The surface this nanobody covers on a cyanobacterial inorganic pyrophosphatase is a patchwork of strands, loops and a little helix, where charged side chains lie beside aromatic and aliphatic ones. All structures and outcomes here come from computation, and no affinity has been measured.

Target sequence: MDLSRLSPSPSSGLVNLLVEIPAGSRNKYRFSHSTGLMVLDRVLHSSIRYPFDYGFVPNTLAADGSPLDAMVIMAEPTYAGCLIRARPIGLLELKDNNVDDAKLLCVPDADPGQREIHSIRQIAPAQLEEVAEFFRTCRSFEGRSIEVSGWRDAGSVPALLDQCIQAAN

Starting nanobody: QVQLVESGGGLVQPGGSLRLSCVASGFTFELYAFNWFRQAPGKEREFVAGVHSYDGNTYYADSVKGRFTVSRDDAKNTVYLQMNSLKPEDTGVYYCKRVDSDYSEYLWGQGTQVTVSS

Co-folded model of the target and the binder:
């Protein structure tokens, strides 16, 4: 699998998302650029499970040095290595030891049941809370913690995406 | 034990150079990207430079472009930061971070002090 030719955005209002971890998984997979394969990095021992399909937008670089992370609300989980054309509906803002971080929340473009969803305001508040709480359960290190700053709606996504695309140059 | 250990900090005069090292252990080094951050007293940590999970993609904060070079040696499980033409504003504690997008296994080193003064 060679990601070098994939656009981060296949068309206006969409992103390409490579799934690393499907919803419900205890298996943590990572894409290996050297082999072009999904690699089982480890199996989580905790009861914490991903409440969404989770991966990244290829050929982007976020401020934390990783590709831009994205979450996709799926009716059924996909699989590690699945490429999804996804519509961002908002983003979650976080701080990791005073470093700003953001993660996209998306729906799959191919799901007709979610065709009308364009905004996090259309997502049940309990589901948004479940997503935010997943990240709050990250461990503190030396008295430092992950802070969830809040949600921003879809209008905040284009600036973040453009920044991450330009940083990948 | 999963850890990152920075070294190579010290006191240096403006215009001088230092080379920082970050030695990783307890995980598969080649799967991860690594970043250098720094923190001046009373300020937030700021990104300095990063190196992607394989062969050569590097990126830098505007304030250090052309002066700092990040690199990695997978055989030694080590990330380097070569700092040239140092300025007083480069003073701070320098941290190595293993990139972990879901925070379940985020990893920071303990830091190494860099002081640039005459």
């Amino acid at each position: 699998m060679d990601l070098s030719r994939l656009s981060p955005s296949p068309s206006s209002g969409l992103v390409n998302l490579l799934v690393e971890i499907p919803a419900g998984s205890r298996n943590k997979y990572r894409f290996s650029h050297s082999t072009g394969l999904m690699v089982l990095d480890r199996v989580l021992h905790s009861s914490i499970r991903y409440p969404f399909d989770y991966g990244f937008v290829p050929n982007t670089l976020a401020a934390d040095g990783s590709p831009l992370d994205a979450m996709v609300i799926m009716a059924e989980p996909t699989y590690a290595g699945c490429l999804i054309r996804a519509r961002p509906i908002g983003l979650l803002e976080l701080k990791d030891n005073n470093v700003d971080d953001a993660k996209l929340l998306c729906v799959p473009d191919a799901d007709p049941g979610q065709r009308e969803i364009h905004s996090i305001r259309q997502i049940a508040p309990a589901q948004l809370e479940e997503v935010a709480e997943f990240f709050r359960t990250c461990r503190s290190f030396e008295g430092r913690s992950i802070e969830v700053s809040g949600w921003r709606d879809a209008g905040s996504v284009p600036a973040l995406l453009d920044q991450c695309i330009q940083a990948a140059n | 034990q999963v850890q990152l250990v920075e070294s190579g900090g010290g006191l240096v005069q403006p215009g001088g150079s230092l080379r920082l090292s970050c030695v990783a252990s307890g995980f598969t080094f080649e799967l991860y990207a690594f970043n250098w951050f720094r923190q001046a007293p009373g300020k937030e940590r700021e990104f300095v430079a990063g190196v992607h999970s394989y062969d050569g993609n590097t990126y830098y904060a505007d304030s250090v472009k052309g002066r700092f070079t990040v690199s990695r040696d997978d055989a030694k499980n080590t990330v380097y930061l070569q700092m040239n033409s140092l300025k007083p504003e480069d003073t701070g504690v320098y941290y190595c971070k293993r990139v972990d997008s879901d925070y379940s296994e985020y990893l920071w080193g303990q830091g190494t002090q860099v002081t640039v003064s005459s």

Residues are numbered sequentially along each chain, without an antibody numbering scheme. Mutations always belong to the binder. At the start, its CDR1 lies against target Arg30, Ser32 and Asp41, CDR2 touches target His33 and Gly65, and CDR3 spans target Lys28, Arg42, Tyr54 and Phe135. Each candidate is built on the running best and compared with it.

## Candidate 1: all three loops

For the L31W, S53A, Y54L, S101V variant, binding to the target probably deteriorates sharply. Previously, binder Leu31 rested on target Ser32 and Val39, binder Ser53 and Tyr54 lay by target His33, and the binder Ser101 backbone hydrogen-bonded to target Tyr54 and Lys103. The variant cannot be placed reliably, so no new contacts explain the loss.

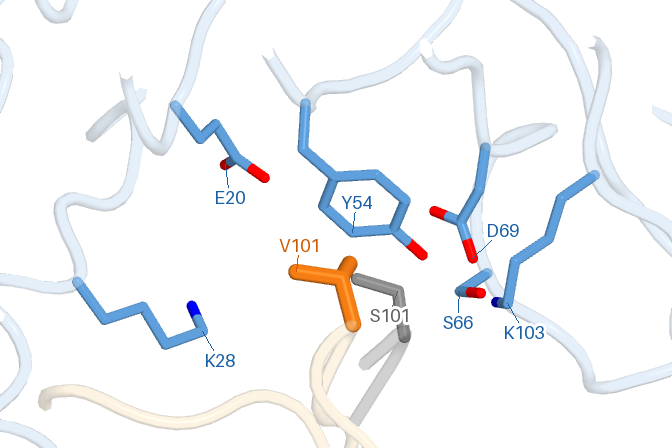
S101V near target Tyr54 and Lys103, with the old side chain gray, the new one orange and target residues blue. In every panel, a dashed line is a polar contact in that particular model; the text goes by what most predictions agree on, which may be fewer bonds.

## Candidate 2: CDR2 and CDR3

The H52R, V99P variant's predicted affinity increases. Binder His52 only grazed target Leu61 and Pro67, and arginine finds no lasting partner. In CDR3, valine's faint contact with target Asp64 gives way to proline packing on target Ser66. Proline may brace the loop, though neither mutation is tested alone. Both carry forward.

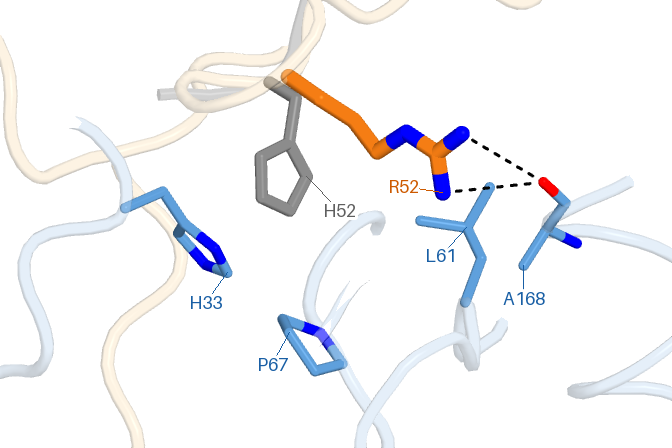
H52R with target His33, Leu61 and Pro67.

## Candidate 3: tyrosines and charges

Carrying Y54V, Y59L, R98K and D102I, the binder forms a modelled interaction weaker than that of the running best. Binder Val54 still touches target His33, and Lys98 escapes arginine's proximity to target Arg42. However, Leu59 lacks tyrosine's hydrogen bond to target Gly65. Binder Ile102 gains target Phe134 and Cys138 but gives up aspartate's salt bridge to target Lys28 and hydrogen bond to Tyr50. The pose also shifts, complicating any attribution.

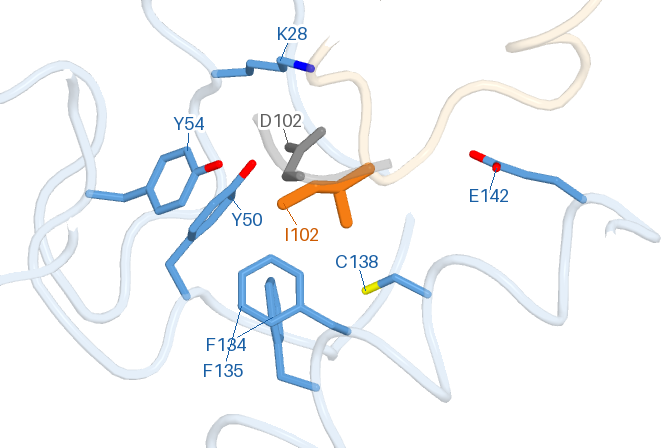
D102I with target Lys28, Tyr50, Phe134 and Cys138.

## Candidate 4: the middle of CDR3

When it comes to S101I and Y103P, predicted binding gets worse. Isoleucine extends serine's packing on target Tyr54 to Ile21 and Gly55, but loses the backbone bond to target Lys103. Proline keeps only target Lys103 and Phe135 from tyrosine's broad footprint, surrendering hydrogen bonds to target Asp101 and Arg144. In this setting, the added packing apparently cannot cover those losses.

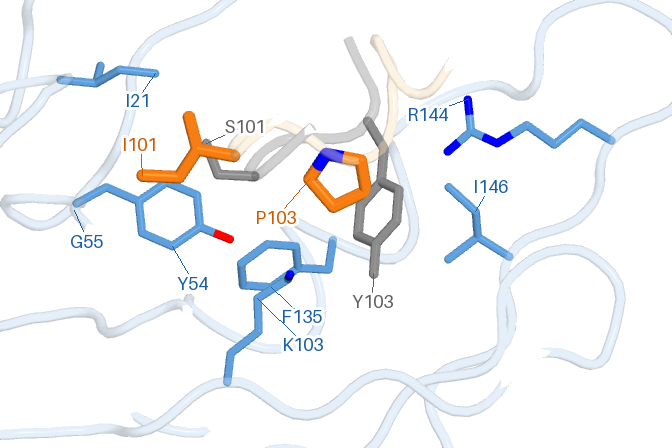
Y103P and S101I with target Tyr54, Lys103 and Phe135.

## Candidate 5: CDR2 and the end of CDR3

With N57K, E105F and Y106N, binding probably improves. Binder Lys57 reaches the backbone of target Ala168, where asparagine had no steady partner. Binder Phe105 trades glutamate's salt bridge with target Arg42 for packing on Arg42, Leu44 and His45, a reasonable exchange because arginine also offers a flat face and a hydrocarbon stem. Binder Asn106 hydrogen-bonds to target Asp96, replacing tyrosine's contact with target Phe141. All three carry forward.

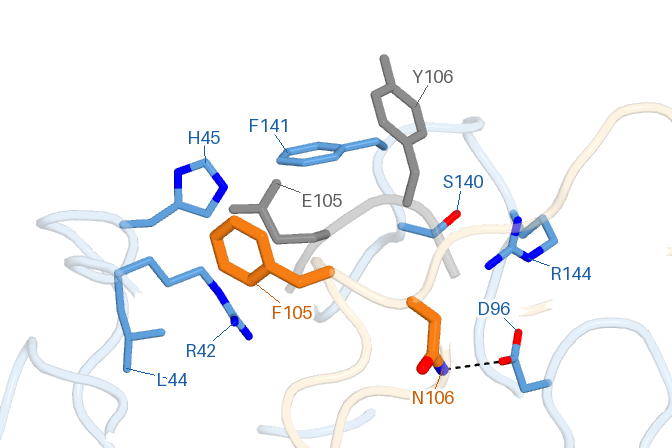
E105F and Y106N with target Arg42, Leu44, His45 and Asp96.

## Candidate 6: two CDR3 serines

The S101I, S104L variant's computed affinity decreases. Binder Ile101 packs on target Ile21, Tyr54, Gly55 and Asp69, but cannot make serine's hydrogen bonds to target Glu20 and Lys28. Binder Leu104 touches target Phe141 and loses the backbone bond to target Arg139. Covering polar groups while removing their partners may be the cost.

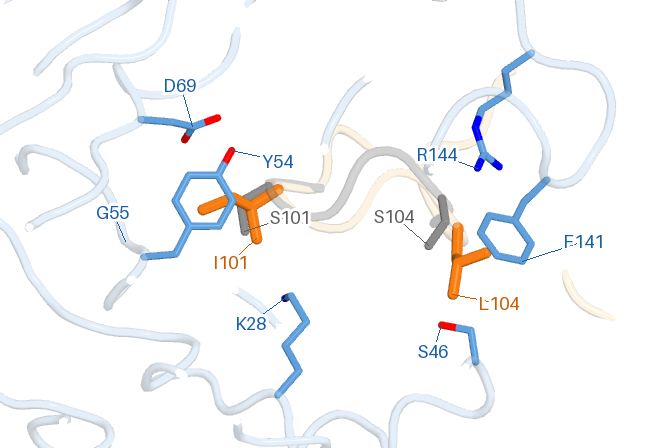
S101I and S104L with target Lys28, Tyr54, Asp69 and Phe141.

## Candidate 7: positions 54 and 102

With Y54Q and D102E, the predicted interaction is weaker than the running best's. In CDR2, glutamine keeps target His33 but loses tyrosine's packing on target Leu3 and Ser4. Aspartate at binder position 102 hydrogen-bonded to target Tyr50. The longer glutamate bonds to Tyr50 through its backbone and reaches target Arg30, but also approaches target Glu20, where repulsion may offset the new salt bridge.

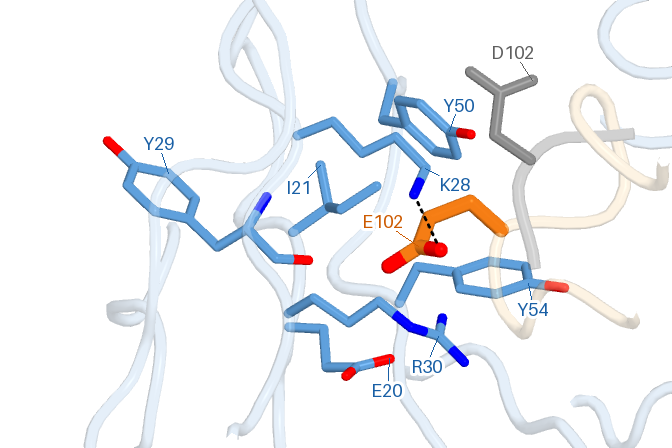
D102E with target Glu20, Arg30 and Tyr50.

## Candidate 8: CDR1 and CDR3

As for L31S and S104L, modelled binding gets much worse. Binder Leu31 covered target Ser32 and Val39, whereas the small serine scarcely reaches target Arg30. Binder Leu104 again loses serine's backbone bond to target Arg139, this time settling on target Ile48. Stripping nonpolar cover from CDR1 plausibly contributes.

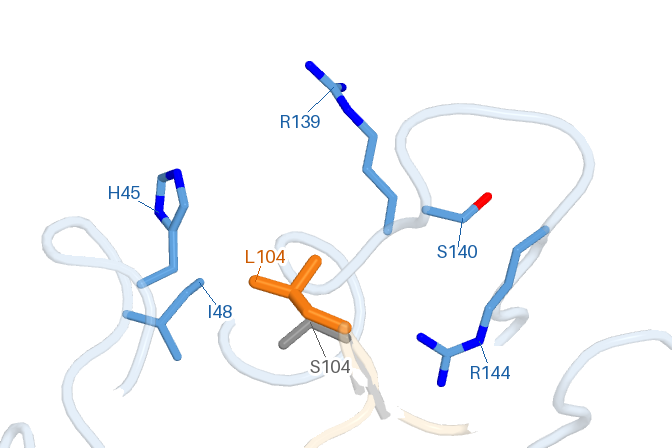
S104L with target Ile48 and Arg139.

## Candidate 9: the start of CDR3

For the K97R, P99H variant, binding probably deteriorates. Both original residues touched the target only lightly. Now binder Arg97 forms a salt bridge with target Asp96, and binder His99 hydrogen-bonds to target Asp64. These attractive contacts do not explain the result, although the binder Asn35 bond to target Gly65 disappears, and removing proline may loosen CDR3.

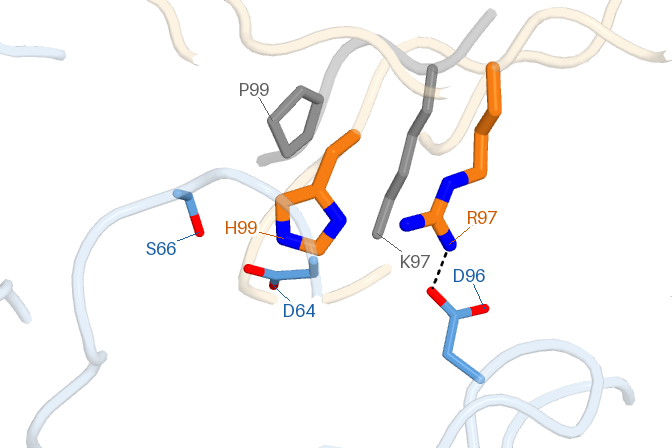
P99H and K97R with target Asp64, Ser66 and Asp96.

## Candidate 10: within CDR1

The Y32H, N35D variant's expected affinity decreases. Histidine keeps tyrosine's packing on target Arg30 but loses its hydrogen bond to target Asp41. Aspartate stays against target Gly65 without asparagine's bond to that backbone. An amide can donate a hydrogen bond and a carboxylate cannot, so similar shapes may conceal a real loss.

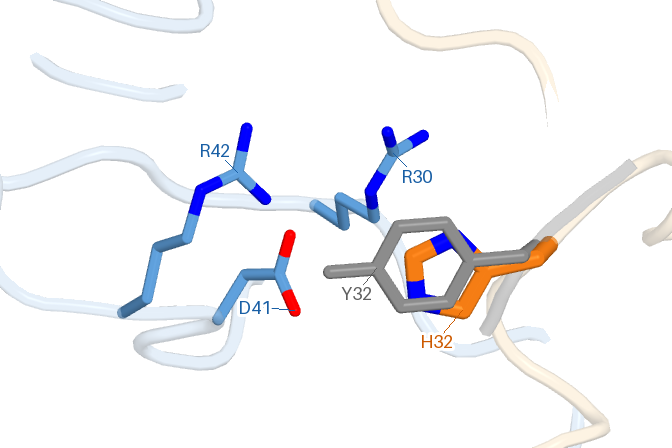
Y32H with target Arg30 and Asp41.

## Candidate 11: positions 57 and 106

Carrying K57Q and N106D, the binder is predicted to interact far more weakly than the running best. Glutamine barely reaches target Ala168, to which lysine hydrogen-bonded. Binder Asp106 gains a backbone bond to target Arg144, but replaces asparagine's bond to target Asp96 with negative charge near both Asp96 and Asp64. Repulsion is a likely contributor.

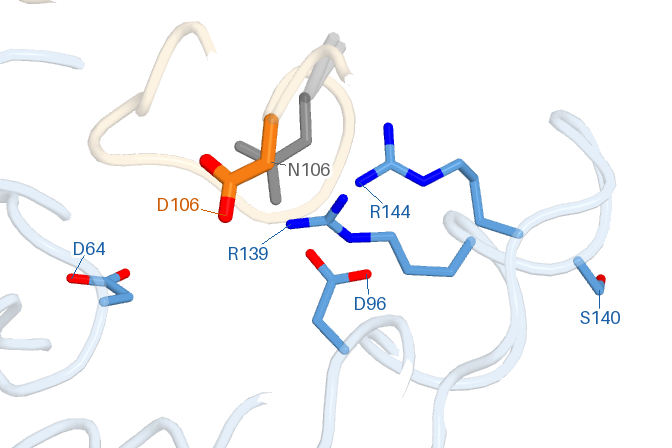
N106D with target Asp64, Asp96 and Arg144.

## Candidate 12: neighbors in CDR3

Now, with Y103P and S104L, predicted binding gets better. Proline forfeits tyrosine's hydrogen bonds to target Asp101 and Lys103 but still packs on target Lys103, Phe135 and Ile146. Binder Leu104 exchanges serine's backbone bond to target Arg139 for one to Arg144, and lies along target Arg139, Ser140, Ser145 and Ile146. Each mutation appeared earlier in losing combinations, so proline may shape the loop to seat its neighbor. Both carry forward.

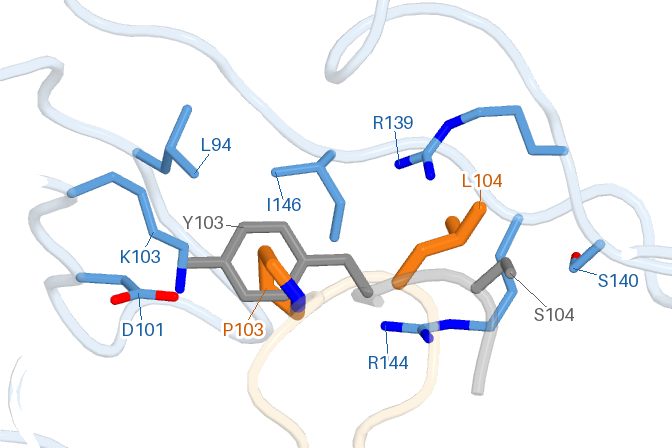
Y103P and S104L with target Lys103, Arg139, Arg144 and Ile146.

## Candidate 13: positions 59, 99 and 104

With Y59E, P99L and L104I, binding probably deteriorates greatly. Binder Glu59 keeps target Leu61 but loses tyrosine's contact with Ala168, while Leu99 adds target Gly65 to proline's contact with Ser66. Binder Ile104 touches only target Cys138, abandoning leucine's broad packing and backbone bond. Isoleucine branches nearer the backbone, which may suit this turn poorly.

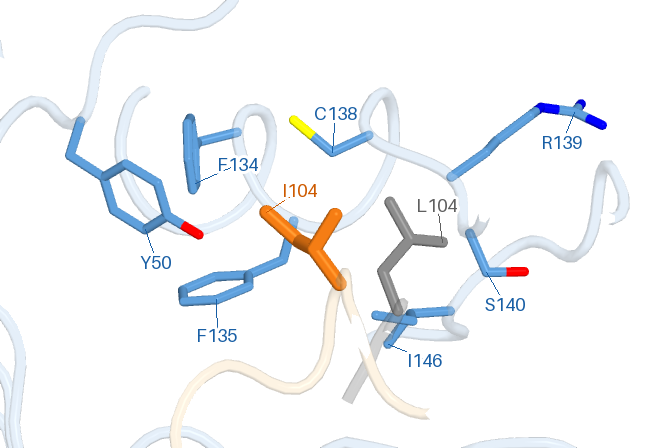
L104I with target Cys138, Arg139 and Ile146.

## Candidate 14: across the loops

The A33P, N35S, Y59L, S101I variant's predicted affinity increases. Binder Pro33 packs on target Gly65 and Ser66, where alanine had no steady contact. Binder Ser35 touches target Asp64, giving up asparagine's bond to Gly65, and Leu59 keeps target Leu61 while exchanging Ala168 for Ala63. Together they appear to refit this target loop.

Binder Ile101 loses serine's bonds to target Glu20 and Lys28, but packs on target Tyr54, Gly55 and Asp69 and retains backbone bonds to Tyr54 and Lys103. Since S101I and Y59L featured in earlier losses, context probably matters. All four carry forward.

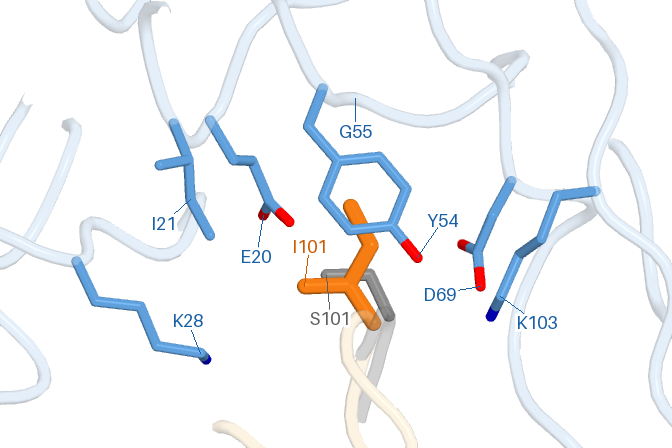
S101I with target Tyr54, Gly55, Asp69 and Lys103.

## Candidate 15: positions 59 and 105

With the reversions L59Y and F105E, the modelled interaction is far weaker than the running best's. Tyrosine swaps target Ala63 for Ala168, and binder Pro33 and Ser35 lose their packing on the adjoining target loop. Glutamate restores the salt bridge to target Arg42 but sheds phenylalanine's packing on target Lys28 and Leu44. Charge pairing seems insufficient to repay these losses.

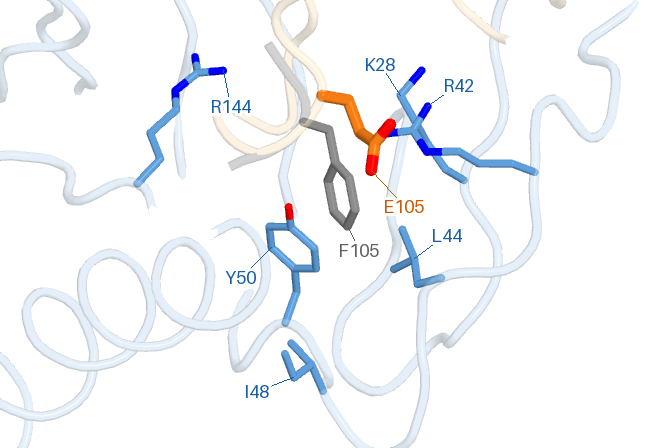
F105E with target Lys28, Arg42 and Leu44.

## Candidate 16: one position in each loop

When it comes to L31S, L59Y and N106S, computed binding gets much worse. Binder Ser31 keeps the backbone bond to target Arg30 but lacks leucine's packing on target Ser32. Binder Tyr59 bonds to target Gly65 and leaves Ala63. Binder Ser106 loses asparagine's bond to target Asp96, contacting target Arg144 through its backbone instead. Both serines may simply be too short.

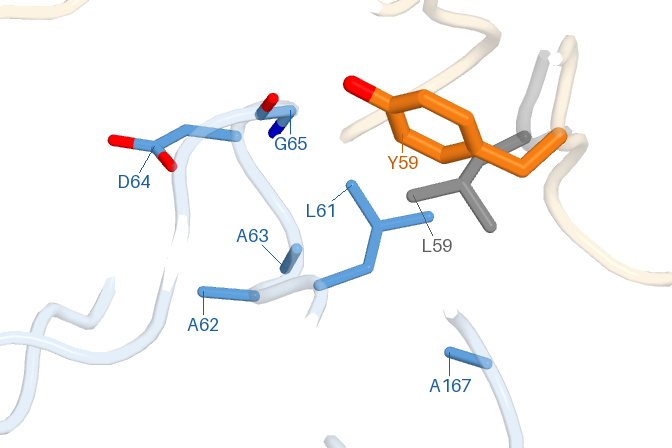
L59Y with target Leu61, Ala63 and Gly65.

## Candidate 17: positions 34 and 101

For the F34L, I101W variant, binding probably deteriorates markedly. Binder Phe34 only brushed target Asp64, and leucine has no steady contact. Tryptophan keeps isoleucine's backbone bonds, hydrogen-bonds to target Glu20 and spreads onto target Ile21, Lys28 and Tyr50. These gains do not explain the drop. Crowding, or altered support beneath CDR1, could be responsible.

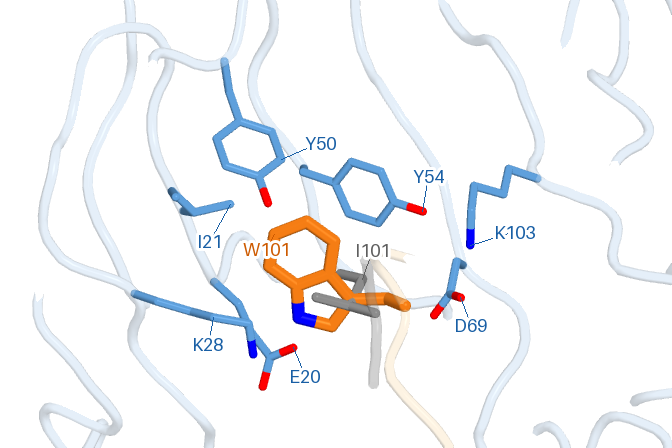
I101W with target Glu20, Lys28, Tyr50 and Tyr54.

## Candidate 18: positions 102 and 103

The D102L, P103A variant's predicted affinity decreases. Leucine packs on target Ile21, Tyr50 and Tyr54, but sacrifices aspartate's hydrogen bond to Tyr50 and salt bridge to target Arg139. Alanine loses proline's packing on target Phe135 and only skims Ile146. The loop probably loses both polar anchoring and rigidity.

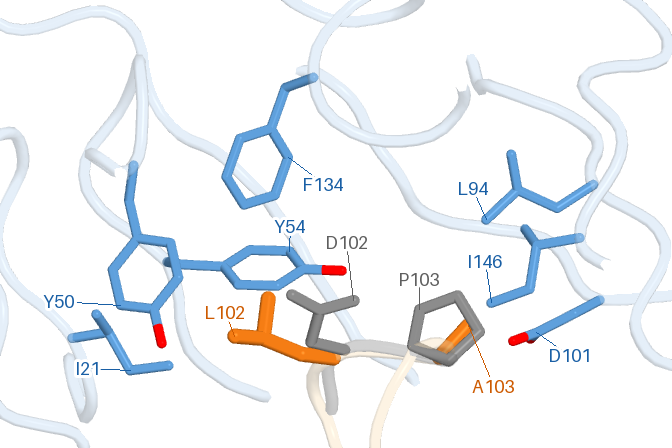
D102L and P103A with target Ile21, Tyr50, Tyr54 and Ile146.

## What this target wants

Candidate 14 is the best design overall, with a confidently modelled interface and predicted binding far better than the start.

Final nanobody: QVQLVESGGGLVQPGGSLRLSCVASGFTFELYPFSWFRQAPGKEREFVAGVRSYDGKTLYADSVKGRFTVSRDDAKNTVYLQMNSLKPEDTGVYYCKRPDIDPLFNLWGQGTQVTVSS

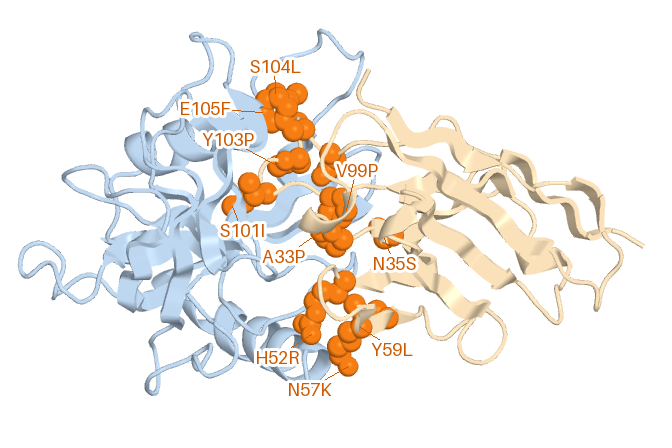
The final complex, with the target pale blue, the binder pale orange and side chains that differ from the start as orange spheres.

Because mutations came in groups, these preferences are inferences. In CDR3, the predictions favor a largely nonpolar stretch with polar anchors. Binder Ile101 covers target Tyr54, the Pro103 and Leu104 pair fits against target Phe135, Ile146 and Arg139, and aromatic Phe105 lies on target Arg42 and Leu44. Binder position 102 does best with a short acid facing target Tyr50 and Arg139, and position 106 with a neutral donor for target Asp96.

Around the target loop from Leu61 to Ser66, the predictions favor compact packing by binder Pro33, Ser35, Leu59 and Pro99. They also favor keeping binder Leu31 on target Ser32, Tyr32 bonded to target Asp41, aromatic Tyr54 on target His33, and the long Lys57 reaching the target's C-terminus.

They disfavor combinations that put negative charge at binder position 106, serine at 31, tryptophan at 101 or isoleucine at 104, or that remove the CDR3 prolines. Extra contacts alone do not ensure better predicted binding, and a side chain's value here seems to depend on how its neighbors position it.